# Mutations at a nanobody interface with a YtkA-like domain

The target was a YtkA-like domain-containing protein from Chloroflexota, possibly a single domain of the full protein. Its site was a surface of β-strands and adjoining loops that mixed hydrophobic and charged side chains.

Target sequence: MDLFLHNANLLPRDQVRIERVAATPYPDGRRVKVEVDVTPFQERPNLEIVIRDQAQTLVATASVITPMHFKMEFNLHLRGIEDSAGDYRVQVQLYYEDIQSPQDTREIMLHIPGGS

Starting nanobody: EVQLLESGGGEVQPGGSLRLSCAASGFTQSNYIMSWYRQAPGKQREWVSEIDRAGGLFYAESVKGRFTISRDNAKNTLYLQMSSLRAEDTAVYYCAKVDIINVDGFDYHWGQGTLVTVKP

All structures and binding outcomes here were computed, and none was checked by experiment. Numbering runs sequentially along each chain and follows no antibody scheme.

In the starting model, binder residues I33, E50, V98 and F106 gathered around target L58. Salt bridges joined binder E50 to target R52, binder R53 to target E48, and binder D107 to target R79. Each variant was made from, and compared with, the working design, meaning the best one up to that point.

## 1. D107Y

Tyrosine replaced D107, the CDR3 aspartate paired with target R79. The mutation was predicted to weaken binding severely, and the nanobody could no longer be placed reliably. Lost charge, added bulk or both could have been responsible.

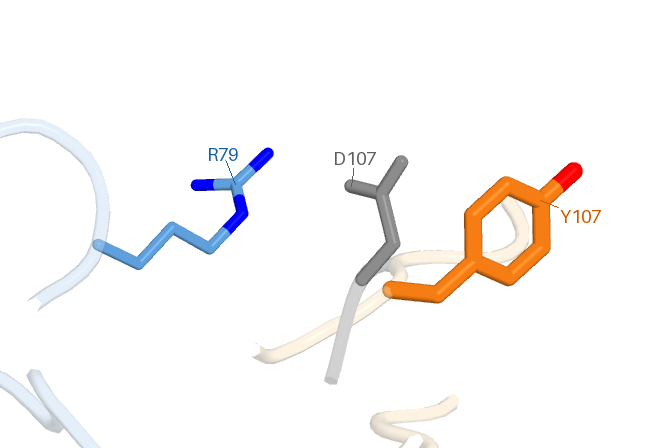
D107Y laid onto the earlier design's pose beside target R79, with the old side chain gray, the new one orange and target residues blue. Throughout, dashed lines are the polar contacts of just the one model drawn; the text goes by what most predictions agree on, which may be fewer bonds.

## 2. G105M

G105 in CDR3, which only grazed target T61, became methionine. Predicted binding was much weaker, with no dependable pose to inspect. The loop may have needed glycine's backbone freedom here, or lacked room for a long side chain.

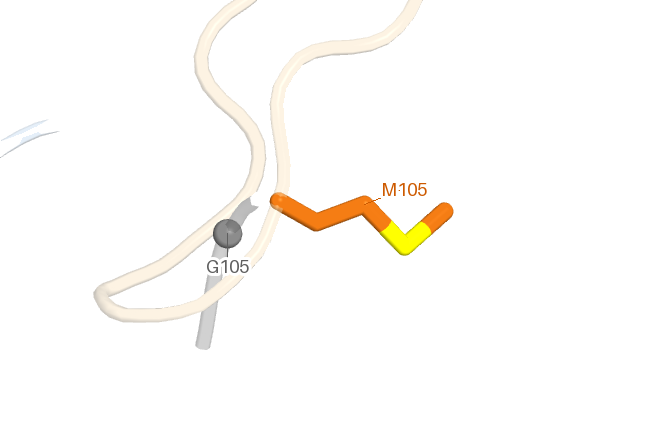
G105M, with no target residue near enough to be drawn.

## 3. D107S

Binder D107, the partner of target R79, was changed to the small, polar serine. This too was predicted to weaken binding greatly, and the pose was uncertain. Since serine adds no bulk, the missing negative charge became the likelier explanation.

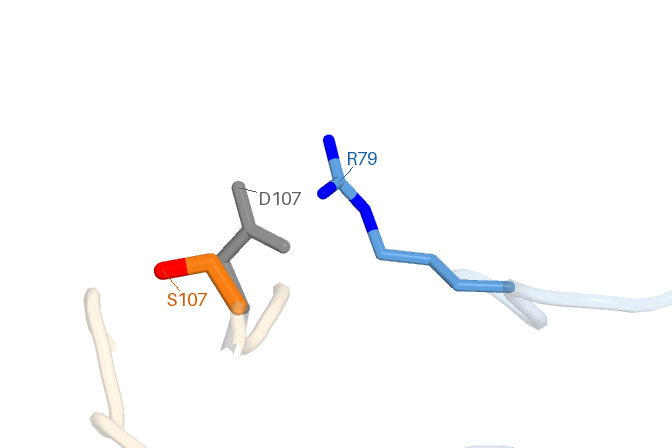
D107S beside target R79.

## 4. F58I

In CDR2, F58 lay against target R52 and Q56 and was mutated to isoleucine. The prediction was for far weaker binding, and no trustworthy complex emerged. A flat ring can lie along arginine and glutamine side chains, a fit that branched isoleucine may have matched poorly.

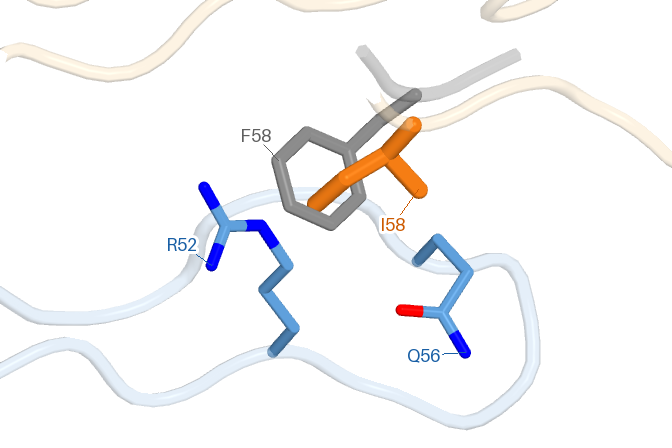
F58I with target R52 and Q56.

## 5. G56Q

Glutamine replaced binder G56, a CDR2 residue with no consistent target contact. The mutation was predicted to strengthen binding and entered the working design. The new residue formed a hydrogen bond with target Q91, probably extending the interface to a strand that glycine could not reach.

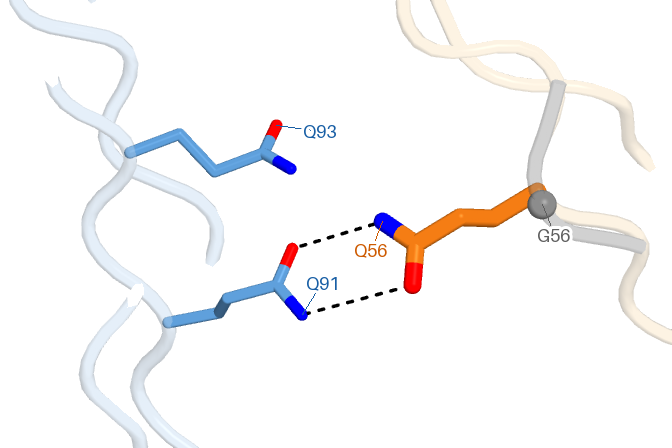
G56Q with target Q91 and Q93.

## 6. Q29L

Q29 in CDR1 made no persistent contact with the target and was changed to leucine. Predicted binding strengthened, so Q29L was carried forward alongside G56Q. Leucine did not engage the target either, and the contacts left the gain unexplained.

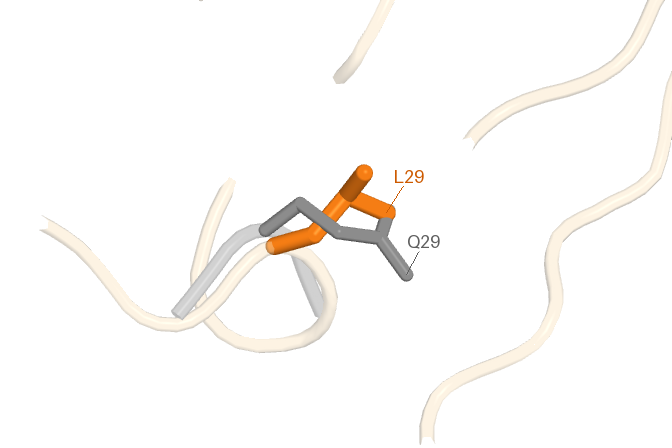
Q29L, with no target residue within drawing distance.

## 7. Q56S

Binder Q56, now hydrogen-bonded to target Q91, was shortened to serine. This was predicted to weaken binding, and glutamine stayed. Serine held no lasting target contact. Taken with the glycine comparison, that suggested the position needed reach as well as a polar group.

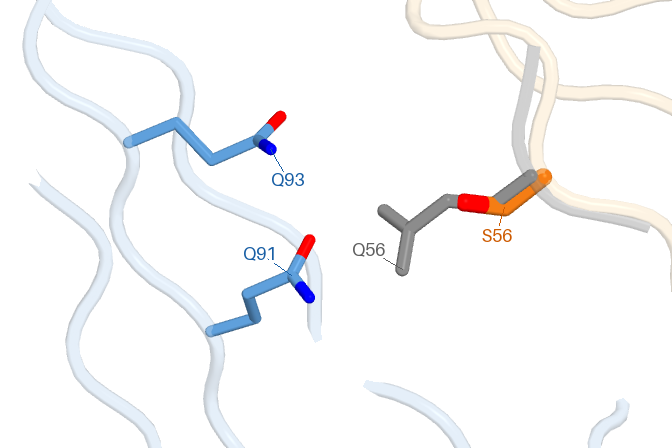
Binder mutation Q56S with target Q91 and Q93.

## 8. R53I

Isoleucine replaced R53 in CDR2, which formed a salt bridge with target E48, hydrogen-bonded to target Y95 and rested against target I99. Binding was predicted to weaken sharply, leaving no reliable pose. Isoleucine offers hydrophobic surface but can make neither polar interaction, which probably accounted for the loss.

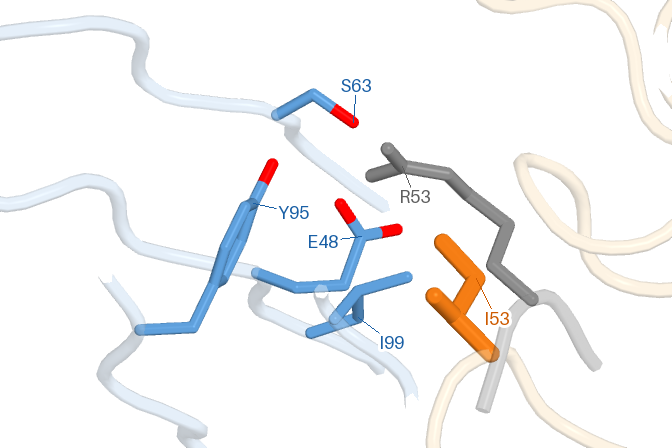
R53I with target E48, S63, Y95 and I99.

## 9. F58I

Binder F58, still against target R52 and Q56, was again changed to isoleucine, now with G56Q and Q29L present. Predicted binding weakened, though less drastically than before, and phenylalanine was retained. Isoleucine touched the same two residues, while binder R53 gained a hydrogen bond to target S63. The ring apparently still fitted better, although the newer background may have cushioned its loss.

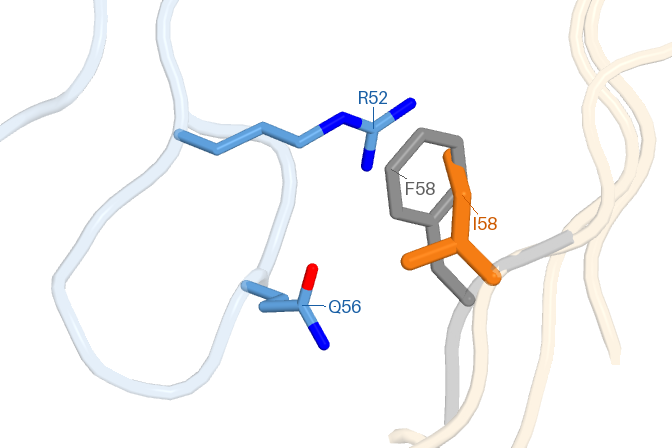
F58I beside target R52 and Q56.

## 10. R53H

Histidine took the place of binder R53, which contacted target E48, Y95 and I99. A large weakening of binding was predicted, and the nanobody's placement became uncertain. Histidine can form hydrogen bonds, but it is shorter and mostly uncharged at neutral pH, so it probably could not sustain the salt bridge.

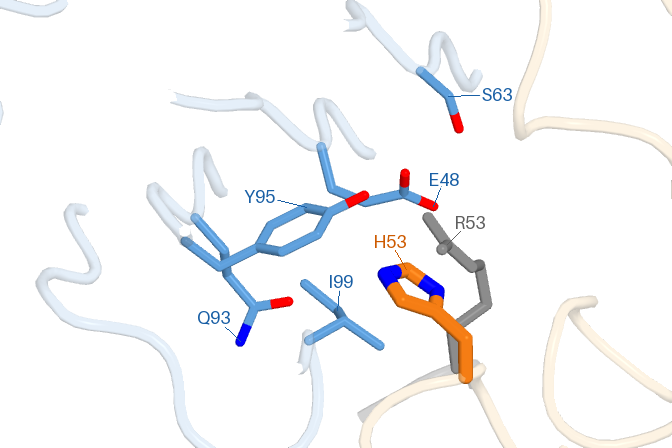
R53H laid onto the earlier design's pose, with target E48, S63, Q93, Y95 and I99.

## 11. D107T

Binder D107, salt-bridged to target R79, became threonine. The variant was predicted to bind far more weakly. Threonine made no stable target contact. Three neutral replacements of different shapes had now fared badly, suggesting that a hydroxyl could not stand in for the carboxylate.

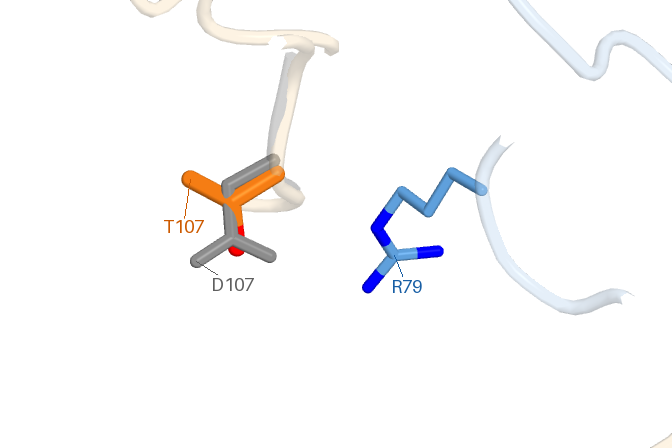
D107T beside target R79.

## 12. I100V

I100 in CDR3, then in contact with target T61 and A62, was trimmed by one carbon to valine. Predicted binding was essentially unchanged, and the working design kept isoleucine. Valine only brushed target T61, so the extra packing seemed to contribute little.

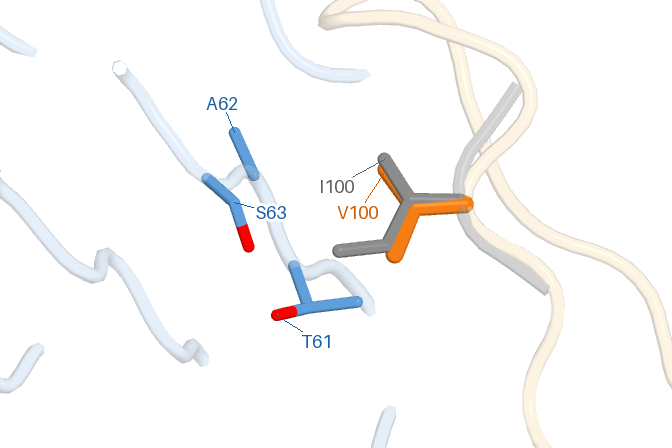
I100V with target T61, A62 and S63.

## 13. D104G

Glycine replaced D104 in CDR3, which by this stage only skimmed target N75 and H77. This was predicted to strengthen binding, and D104G joined the working design. Glycine made a backbone-to-backbone hydrogen bond with target H77, as aspartate had in the starting model. That bond needs no side chain, and glycine's flexibility may have let the loop meet the strand with less strain.

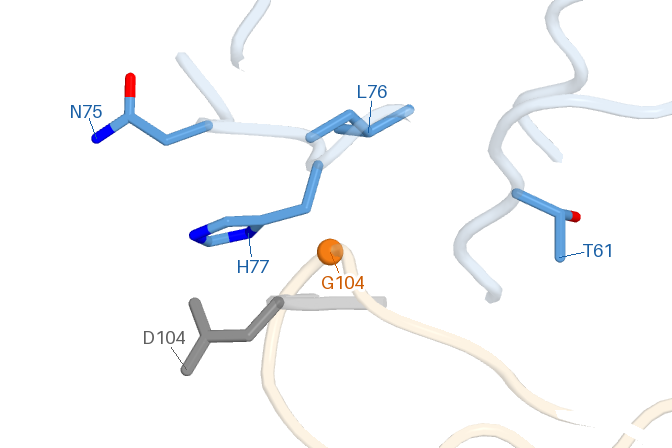
D104G with target T61, N75, L76 and H77.

## 14. F106N

F106 in CDR3 covered target L58, V59, A60, T61 and R79, with a backbone hydrogen bond to that arginine. Changing it to asparagine was predicted to weaken binding drastically. No credible pose remained. A small polar amide presumably could not fill the broad, largely nonpolar footprint of the ring.

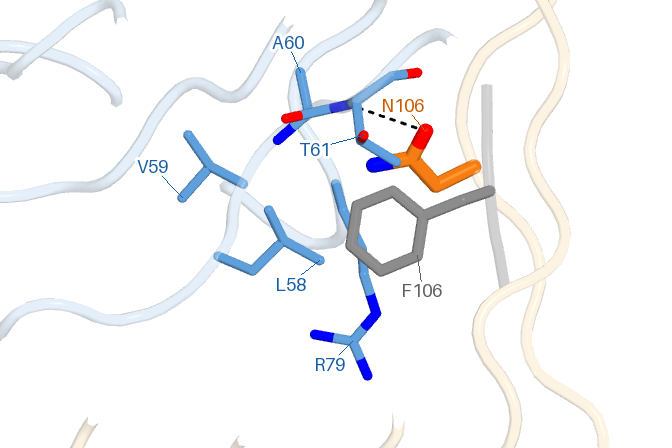
F106N with target L58, V59, A60, T61 and R79.

## 15. G104Q

Binder G104, bonded through its backbone to target H77, was mutated to glutamine. Weaker binding was predicted, so glycine stayed. The hydrogen bond survived, meaning that its presence alone did not explain glycine's advantage. With both aspartate and glutamine ranking lower, small size or backbone freedom seemed to matter.

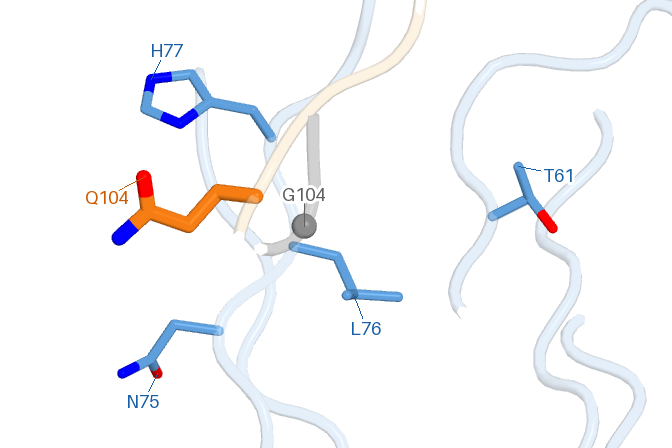
G104Q with target T61, N75, L76 and H77.

## 16. R53Y

Tyrosine was substituted for binder R53, which engaged target E48, Y95 and I99. The mutation was predicted to weaken binding greatly and gave no well-defined pose. Tyrosine offers size and a hydrogen-bonding group, but like isoleucine and histidine it lacks a long, flexible, positively charged arm, which was probably what this site required.

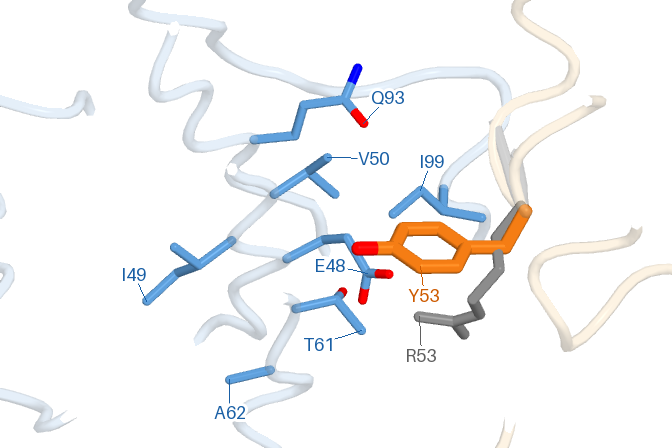
R53Y laid onto the earlier design's pose, with target residues including E48, V50, Q93 and I99.

## The best design and what the target wants

The best design carried Q29L, G56Q and D104G. It had a confidently modelled interface and was predicted to bind far more strongly than the starting nanobody.

Final sequence: EVQLLESGGGEVQPGGSLRLSCAASGFTLSNYIMSWYRQAPGKQREWVSEIDRAGQLFYAESVKGRFTISRDNAKNTLYLQMSSLRAEDTAVYYCAKVDIINVGGFDYHWGQGTLVTVKP

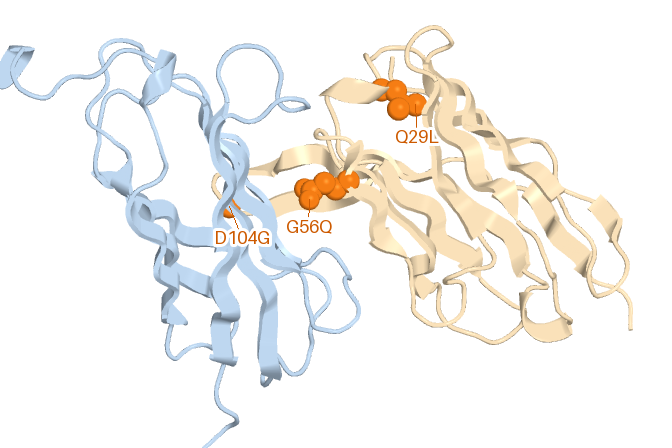
The whole final complex, with the target pale blue, the binder pale orange and side chains that differ from the start as orange spheres.

The predictions favored hydrophobic packing on the target's L58 to T61 stretch, supported by complementary charges. On the binder, that meant a large nonpolar ring at 106, arginine at 53 facing target E48 and Y95, and aspartate at 107 facing target R79. Phenylalanine was also preferred to isoleucine at binder position 58, against target R52 and Q56.

Around these anchors, the models favored a polar side chain at binder position 56 long enough to reach target Q91, and glycine at binder positions 104 and 105. Leucine at 29 helped for no visible reason, while position 100 accepted isoleucine or valine. Other contacts, including the binder's E50 salt bridge and the packing of its I33, W47, V98 and Y108, were present in both the starting and final models but were never probed by mutation.

The changes to avoid, by these predictions, were removing the charge at binder position 53 or 107, giving up the ring at 58 or 106, shortening the glutamine at 56, and adding side chains at 104 or 105.